Q: The target is a Bacteroidota protein containing a dinitrogenase iron-molybdenum cofactor biosynthesis domain: MMKKIAIPTDNNVSISDNFGKARWFKIISVEENHLETLDYIENKTHAYDPESRQSYEAIMSALKDCEVIITRNMGKGIQEELQSVNKKVIFTKEIQMDAAVDSFIRGSQTKK

The starting binder is a nanobody: EVQLVESGGGLVQAGGSLRLSCVASGITKKRINLAWYRQPPGNERDWVATIIYDEGNYADSVKGRFTVSRDNAKNTLYLQMNSLEPEDTATYYCWDDQNRIWGQGTLVTVSS

The predicted pose of the binder on its target:
């Protein structure tokens, strides 16, 4: 089954260290080890307080089709909102986009 | 089959300007994210600028001096470089993220 993964970024080189203020969400899919970049969705929360209801609604809308979020950091409020609808939030220590994606794929192959 | 060819490099005096082009051929995938990198003599390749859709993002060292843009009808990525400094001397490469391919590079030399 295809899994859609969202990753916050400003430049596609590094993962944003502030999930709520990232300029873009990079959307990738993984299907039977096939990785594809699907889109970059604008994070429309940049004009709002990251902890506001408007920000939460914008993020939830942008990520409605995503099952997994890979991020370095995330505010507690939006993390609870995402988890309340069964989205999985994975925290990474990797700064580089490619390293974080590789680590996720390897972790998925090992099943724990 | 996908090929990227950079052009527009050359020798320029400090304070001068150059415009680099990167022409793509053999494209079969939507190109949302394109980037410029540079490799100074004897150093590693460094990120310079990324364009996602029509929005540019820049390394701090080039902000305000460089502008990335694209012409989708010509499959061409541009880098306008103004107020050039000797530290901008490098081979400049374009990167196509979705096709995962580099161009061959174009040399820019900025003399004092």
């Amino acid at each position: 089954m295809m899994k859609k993964i969202a990753i916050p970024t400003d430049n596609n080189v590094s993962i944003s260290d502030n999930f709520g203020k990232a300029r873009w969400f990079k959307i990738i899919s993984v299907e039977e080890n096939h990785l594809e970049t699907l889109d970059y969705i604008e994070n429309k929360t940049h004009a709002y307080d990251p902890e506001s209801r408007q920000s939460y609604e914008a993020i939830m809308s942008a990520l409605k089709d995503c099952e997994v979020i890979i991020t370095r950091n995330m505010g507690k409020g939006i993390q609870e909102e995402l988890q309340s609808v069964n989205k999985k939030v994975i925290f990474t220590k990797e700064i580089q986009m490619d390293a974080a994606v590789d680590s996720f794929i390897r972790g998925s192959q090992t099943k724990k | 089959e996908v090929q990227l060819v950079e052009s527009g490099g050359g020798l320029v005096q400090a304070g001068g300007s150059l415009r680099l082009s990167c022409v793509a051929s053999g494209i079969t995938k939507k190109r949302i994210n394109l980037a410029w990198y540079r490799q100074p003599p004897g150093n590693e390749r460094d990120w310079v600028a990324t364009i996602i859709y029509d929005e540019g993002n820049y390394a701090d060292s080039v902000k305000g001096r460089f502008t990335v843009s694209r012409d989708n009808a010509k499959n061409t990525l541009y880098l306008q470089m103004n107020s050039l400094e000797p530290e901008d001397t490098a081979t400049y490469y374009c990167w196509d993220d979705q096709n995962r391919i580099w161009g061959q590079g174009t040399l820019v030399t900025v003399s004092s």

Where do they meet?

A: The site spans the target's strand residues Trp24 and Glu36 to Tyr40, and its loop residues Asp10 to Val13 and Arg23. Numbering is sequential along each chain, not by an antibody scheme. All structures and binding effects here are computed, and none has been tested experimentally. Substitutions are always in the binder, and their contact partners are always the target's. Each design builds on the reference, the best design so far.

Q: In CDR1, Asn33 touches target Asn12 and hydrogen-bonds to Tyr40. Asn57 in CDR2 touches Asn11, and Arg100 in CDR3 pairs with target Asp98. True or false: Asn33 to Asp, Asn57 to Leu and Arg100 to Phe weaken predicted binding.

A: True, by a wide margin, and no reliable pose emerges. Phenylalanine cannot keep the salt bridge, but any of the substitutions could be responsible.

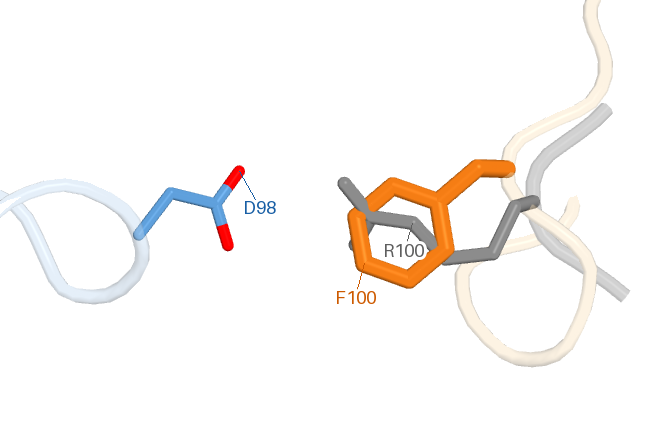
Arg100 to Phe overlaid on the reference pose near target Asp98, with the old side chain gray, the new one orange and target residues blue. These views use one predicted model apiece and draw its polar contacts as dashes; the discussion ignores those that don't recur across predictions.

Q: Glu55 in CDR2 pairs with target Arg23 and touches Trp24. Asp97 in CDR3 pairs with Lys26 and hydrogen-bonds to Asn12 and Tyr40. Are Glu55 to Tyr and Asp97 to Thr likely to reinforce the interaction?

A: No, it is predicted to be badly undermined. The binder's placement is uncertain, so whether lost charge or altered shape matters more is unclear.

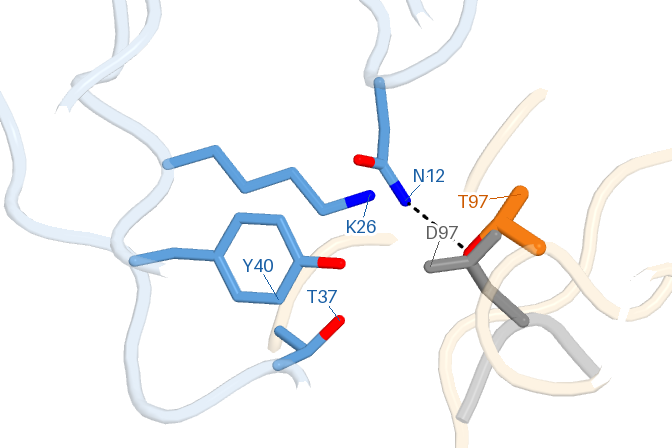
Asp97 to Thr, with target Asn12, Lys26 and Tyr40.

Q: In CDR2, Thr50 hydrogen-bonds to the backbone of target Asn11, while Tyr53 lies against Trp24 and Tyr40 and bonds to Asp39. Arg100 pairs with Asp98. Do Thr50 to Ala, Tyr53 to Arg and Arg100 to Asn improve predicted binding?

A: No, it is much worse, with no dependable pose. Removing a hydroxyl, a ring and a salt bridge together may sacrifice too much.

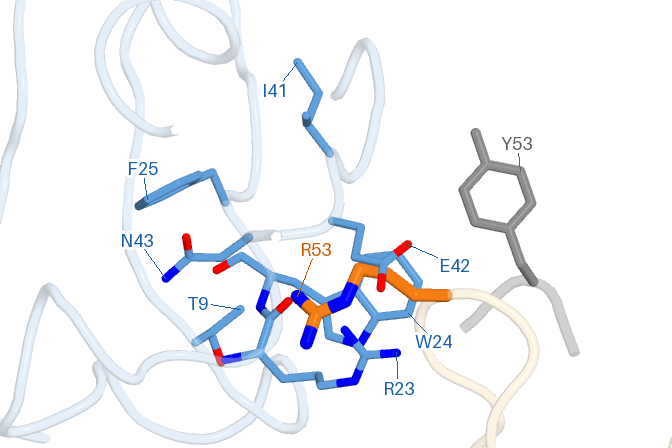
Tyr53 to Arg overlaid on the reference pose, near target Arg23, Trp24 and Glu42.

Q: Ile52 in CDR2 sits against target Trp24 and Tyr40, Tyr53 bonds to Asp39, and Asp97 pairs with Lys26. How do Ile52 to Thr, Tyr53 to Phe and Asp97 to Glu affect the thermodynamic favorability of binding?

A: It falls steeply in the prediction, leaving the pose unresolved. Threonine offers the rings less nonpolar surface and phenylalanine lacks the hydroxyl, so even conservative changes may add up.

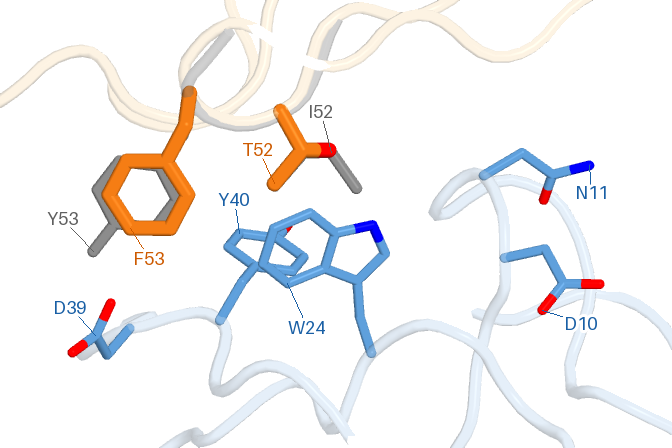
Tyr53 to Phe and Ile52 to Thr overlaid on the reference pose, near target Trp24, Asp39 and Tyr40.

Q: Asn33, Ile52 and Tyr53 all contact target Tyr40. True or false: Asn33 to Asp, Ile52 to Tyr and Tyr53 to Gly lower predicted affinity.

A: True, greatly, and no convincing complex forms. Tyrosine may crowd position 52, while glycine removes the neighboring side chain altogether.

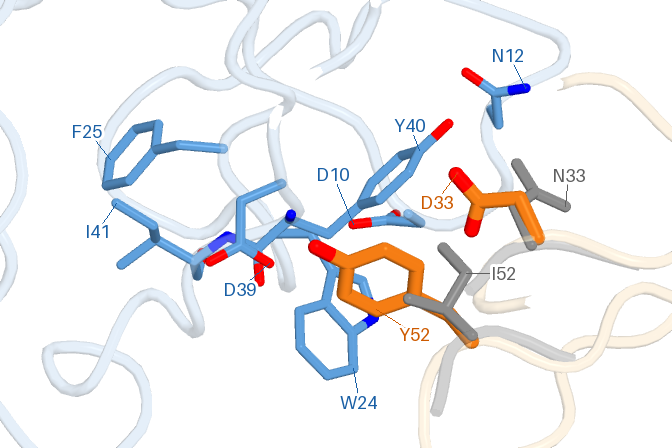
Ile52 to Tyr and Asn33 to Asp overlaid on the reference pose, near target Asn12, Trp24 and Tyr40.

Q: Ile32 in CDR1 touches target Tyr40, Glu55 pairs with Arg23, and Asn57 touches Asn11. Are Ile32 to Tyr, Glu55 to Met and Asn57 to Leu likely to strengthen the interaction?

A: No, it is expected to be far weaker, with no trustworthy pose. Greasy side chains may suit the polar Arg23 and Asn11 poorly, though the new ring could also interfere.

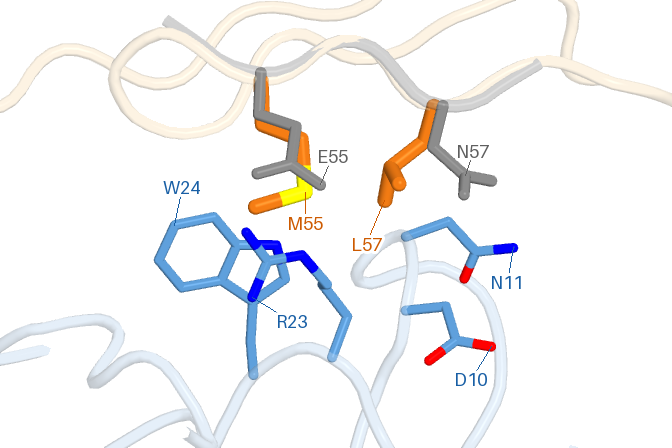
Glu55 to Met and Asn57 to Leu overlaid on the reference pose, near target Asn11, Arg23 and Trp24.

Q: Asn33 bonds to target Tyr40, and Gln98 in CDR3 only grazes Thr37. Do Asn33 to Tyr and Gln98 to Met make the modeled binding better?

A: Yes, predicted binding goes up, and this becomes the reference. Tyr33 bonds to the Asn11 backbone and touches Asn12 and Tyr40, while Met98 lies against Thr37 and Leu38. Ile32 gains contact with Asp39, although Thr50 loses Asn11 and Arg100 loses its salt bridge. Methionine's flexible, nonpolar chain plausibly suits the strand, but the credit cannot be divided.

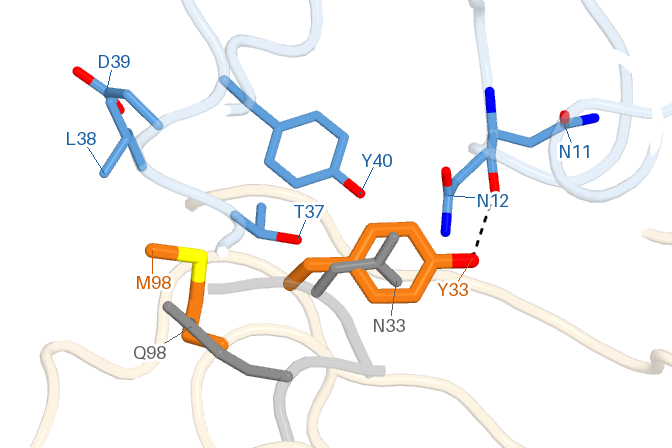
Asn33 to Tyr and Gln98 to Met, with target Asn11, Thr37, Leu38 and Tyr40.

Q: Tyr33 and Asn57 now both bond to target Asn11, and Tyr53 touches Trp24 and bonds to Asp39. What do Tyr33 to Ala, Tyr53 to Lys and Asn57 to Ser do to the favorability of binding?

A: It rises in the prediction, and these substitutions carry forward. Ala33 touches only Tyr40, Lys53 lies along Trp24 and bonds to the Tyr40 backbone, and Ser57 touches Asn11. Thr50 regains its bond to the Asn11 backbone, perhaps because smaller neighbors leave it room. A salt bridge from Lys29 to target Glu36 disappears, as does Ile32's contact with Asp39.

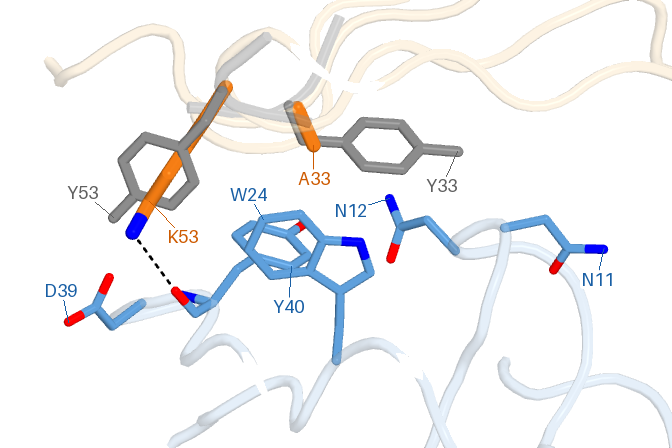
Tyr33 to Ala and Tyr53 to Lys, with target Asn11, Trp24 and Tyr40.

Q: Lys53 bonds to the target's Tyr40 backbone, Glu55 pairs with Arg23 but lies near Glu42, and Asp97 pairs with Lys26. True or false: Lys53 to Leu, Glu55 to Ile and Asp97 to Leu reduce predicted binding.

A: True, sharply, and the pose becomes unreliable. These hydrocarbon side chains probably leave the target's polar groups without partners.

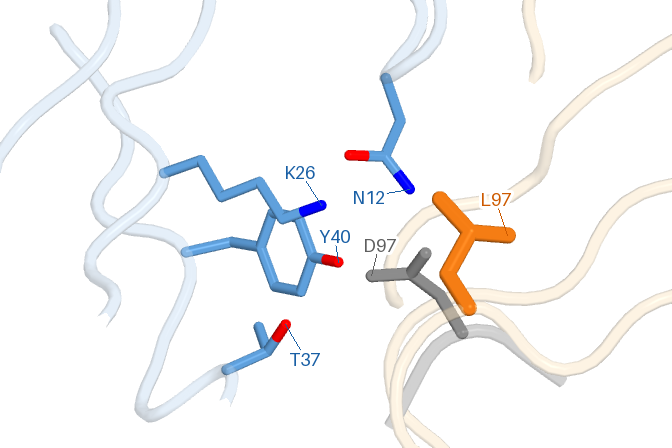
Asp97 to Leu overlaid on the reference pose, near target Asn12, Lys26 and Tyr40.

Q: Thr50 bonds to target Asn11, Asp97 pairs with Lys26, and Arg100 just brushes Leu35. Are Thr50 to Ile, Asp97 to Lys and Arg100 to Lys likely to reinforce binding?

A: No, the prediction is far poorer, with no settled pose. Isoleucine lacks threonine's hydroxyl, and Lys97 may repel target Lys26.

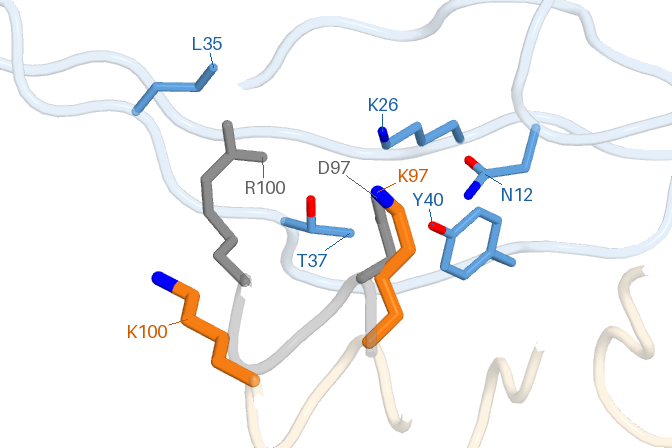
Asp97 to Lys and Arg100 to Lys, with target Lys26, Leu35 and Tyr40.

Q: Glu55 pairs with target Arg23, Ser57 touches Asn11, and Asp97 bonds to Asn12, Lys26 and Tyr40. Do Glu55 to Gln, Ser57 to Arg and Asp97 to Gly raise predicted affinity?

A: No, it drops a long way. Gln55 hydrogen-bonds to Arg23 and Glu42, and Arg57 pairs with Asp10 but approaches the like-charged Arg23. Gly97 merely skims Thr37. Repulsion and the vacancy at 97 may outweigh the new bonds.

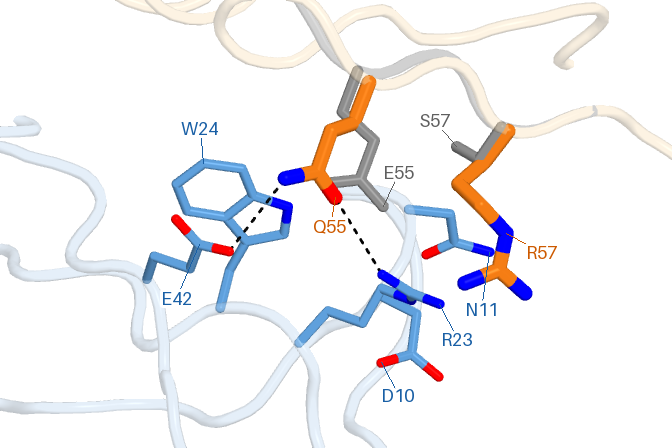
Glu55 to Gln and Ser57 to Arg, with target Asp10, Arg23 and Glu42.

Q: Thr50 bonds to target Asn11, while Ile52 and Lys53 meet Trp24 and Tyr40. How do Thr50 to Asp, Ile52 to Ala and Lys53 to Asp affect binding's favorability?

A: Its computed value plunges, and no credible pose remains. Alanine likely leaves a gap by the rings, and the aspartates add negative charge to an already acidic neighborhood.

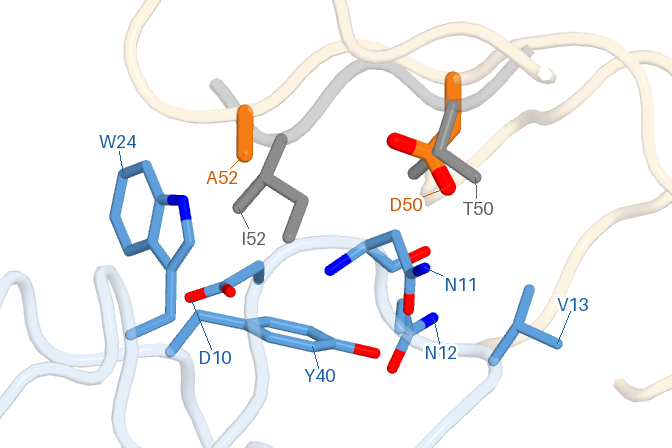
Thr50 to Asp and Ile52 to Ala overlaid on the reference pose, near target Asn11, Trp24 and Tyr40.

Q: Lys53 lies along target Trp24, Glu55 sits between Arg23 and Glu42, and Asp97 bonds to Asn12, Lys26 and Tyr40. True or false: Lys53 to Tyr, Glu55 to Gln and Asp97 to His weaken predicted binding.

A: False; it improves, making this the reference. Tyr53 again touches Trp24 and bonds to Asp39, Gln55 rests on Trp24, and His97 only grazes Asn12 and Tyr40. The Lys29 bridge to Glu36 and Ile32's contact with Asp39 return. Those gains and relief of repulsion from Glu42 may help, and the salt bridges to Arg23 and Lys26 appear dispensable here.

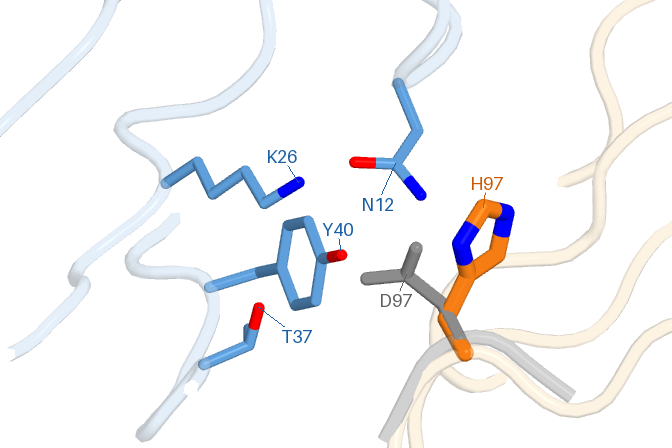
Asp97 to His, with target Asn12, Lys26 and Tyr40.

Q: Ile52 sits against target Trp24 and Tyr40, and Ser57 against Asn11. Are Ile52 to Leu and Ser57 to Asn likely to reinforce the interaction?

A: No, it is predicted to weaken. Leu52 keeps both rings and adds Asn12, while Asn57 still touches Asn11. The contacts do not explain the decline.

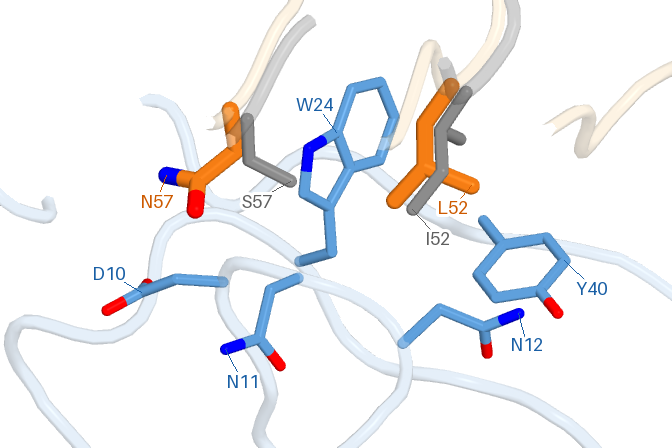
Ile52 to Leu and Ser57 to Asn, with target Asn11, Asn12, Trp24 and Tyr40.

Q: Thr50 bonds to the target's Asn11 backbone, and Ile52 meets Trp24 and Tyr40. Do Thr50 to Ser and Ile52 to Pro improve modeled binding?

A: No, it is far worse, with no clear placement. Serine keeps a hydroxyl but loses a methyl group, and proline may distort CDR2.

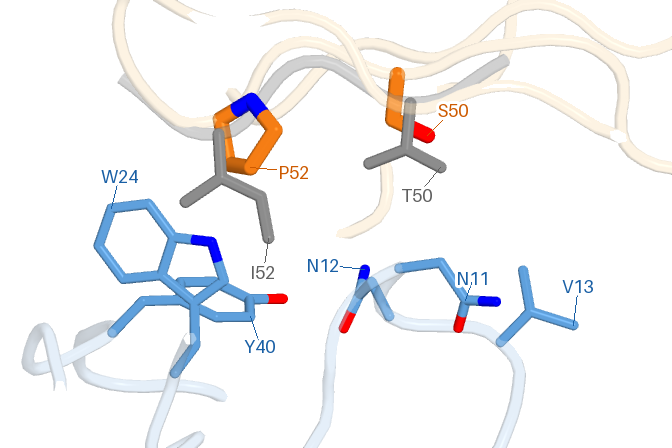
Ile52 to Pro and Thr50 to Ser overlaid on the reference pose, near target Asn11, Trp24 and Tyr40.

Q: Ala33 touches target Tyr40, and Tyr53 meets Trp24 and Asp39. How do Ala33 to Pro and Tyr53 to Thr change the favorability of binding?

A: It is predicted to fall heavily, and the pose is doubtful. Threonine probably lacks the reach of tyrosine or lysine, and proline may strain CDR1.

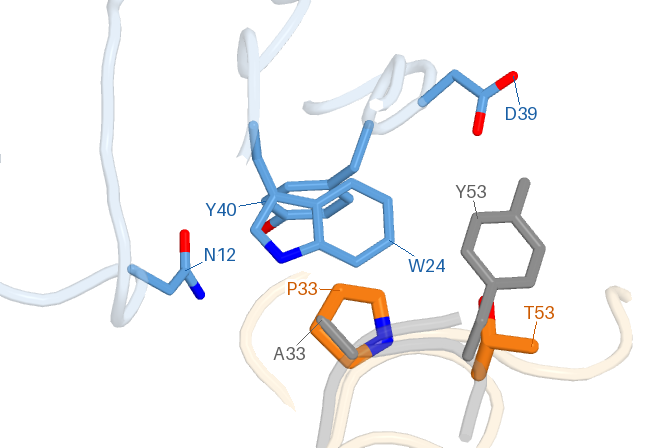
Tyr53 to Thr and Ala33 to Pro overlaid on the reference pose, near target Trp24, Asp39 and Tyr40.

Q: Ala33 touches target Tyr40, His97 grazes it, and Met98 covers Thr37 and Leu38. True or false: Ala33 to Met, His97 to Asn and Met98 to Tyr reduce predicted affinity.

A: True, by a large amount. Met33 adds contact with Asn12, Asn97 bonds to Tyr40, and Tyr98 bonds to the backbone of Leu38 and Asp39. However, packing against Leu38 goes, along with the Lys29 bridge and Ile32's contact with Asp39. The bulkier residues may displace CDR1.

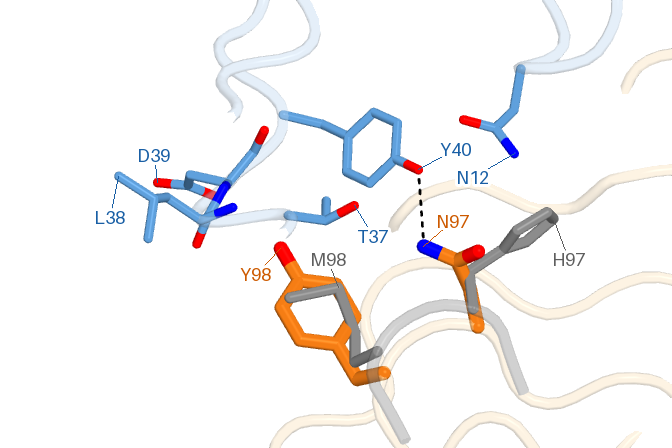
Met98 to Tyr and His97 to Asn, with target Thr37, Leu38, Asp39 and Tyr40.

Q: Thr50 bonds to target Asn11, and His97 brushes Asn12 and Tyr40. Are Thr50 to Lys and His97 to Leu likely to strengthen binding?

A: No, it is expected to suffer greatly, and no firm pose appears. Lysine may be too long for threonine's place, and leucine cannot hydrogen-bond to polar neighbors.

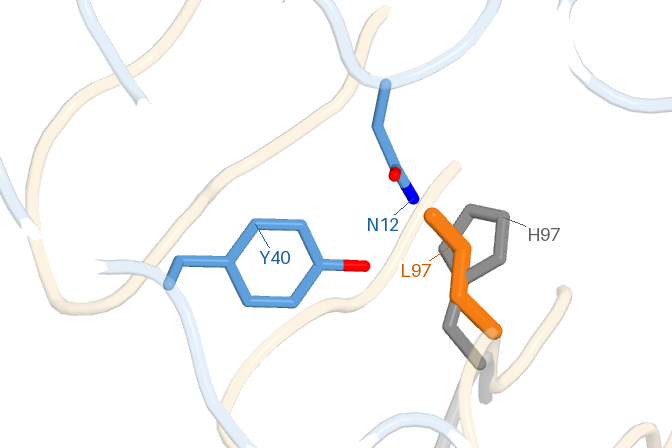
His97 to Leu overlaid on the reference pose, near target Asn12 and Tyr40.

Q: Lys29 in CDR1 pairs with target Glu36, and Ser57 touches Asn11. Do Lys29 to Ile and Ser57 to Arg increase predicted binding?

A: No, it is much poorer, and the complex is uncertain. Isoleucine cannot form the salt bridge, and Arg57 may again approach target Arg23.

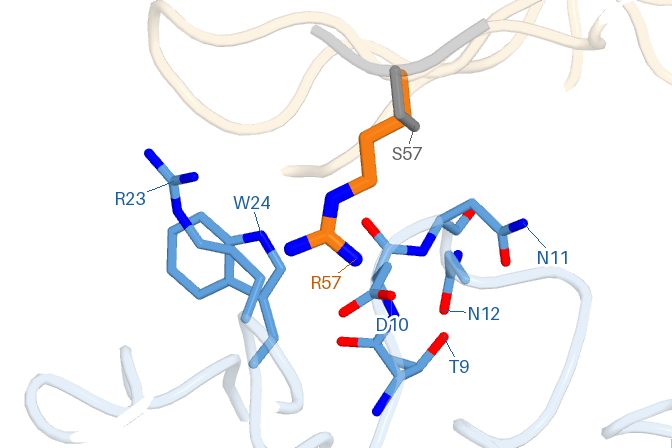
Ser57 to Arg overlaid on the reference pose, near target Asp10, Asn11 and Arg23.

Q: Which design is best overall?

A: The one carrying Asn33 to Ala, Glu55 to Gln, Asn57 to Ser, Asp97 to His and Gln98 to Met. It is predicted to bind far better than the start, with a confidently modeled interface: EVQLVESGGGLVQAGGSLRLSCVASGITKKRIALAWYRQPPGNERDWVATIIYDQGSYADSVKGRFTVSRDNAKNTLYLQMNSLEPEDTATYYCWDHMNRIWGQGTLVTVSS

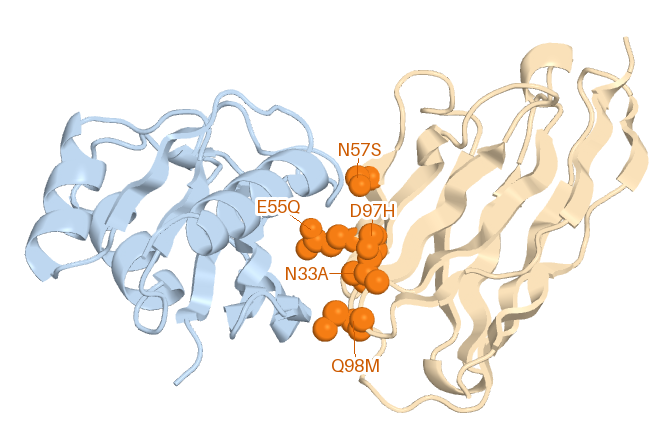
The final complex, with the target pale blue, the binder pale orange and side chains that differ from the start as orange spheres.

Q: What does this target want from a binder?

A: The predictions favor close packing on target Trp24 and Tyr40, supplied by binder Ile32, Ala33, Ile52, Tyr53 and Gln55. At the target's Asn11 loop, they favor framework Trp47, which also covers Val13, a hydrogen bond from Thr50 and a small Ser57. Along the target's strand, they favor nonpolar Met98 against Thr37 and Leu38, Lys29 opposite Glu36, and Tyr53's hydroxyl toward Asp39. Polar side chains suit binder positions 55 and 97 without needing negative charge.

They disfavor replacing binder Thr50 or Ile52, short side chains at 53, arginine or leucine at 57, leucine at 97 and proline at 33 or 52. Because substitutions always come in groups, each preference is an inference, and extra hydrogen bonds alone do not ensure better predicted binding.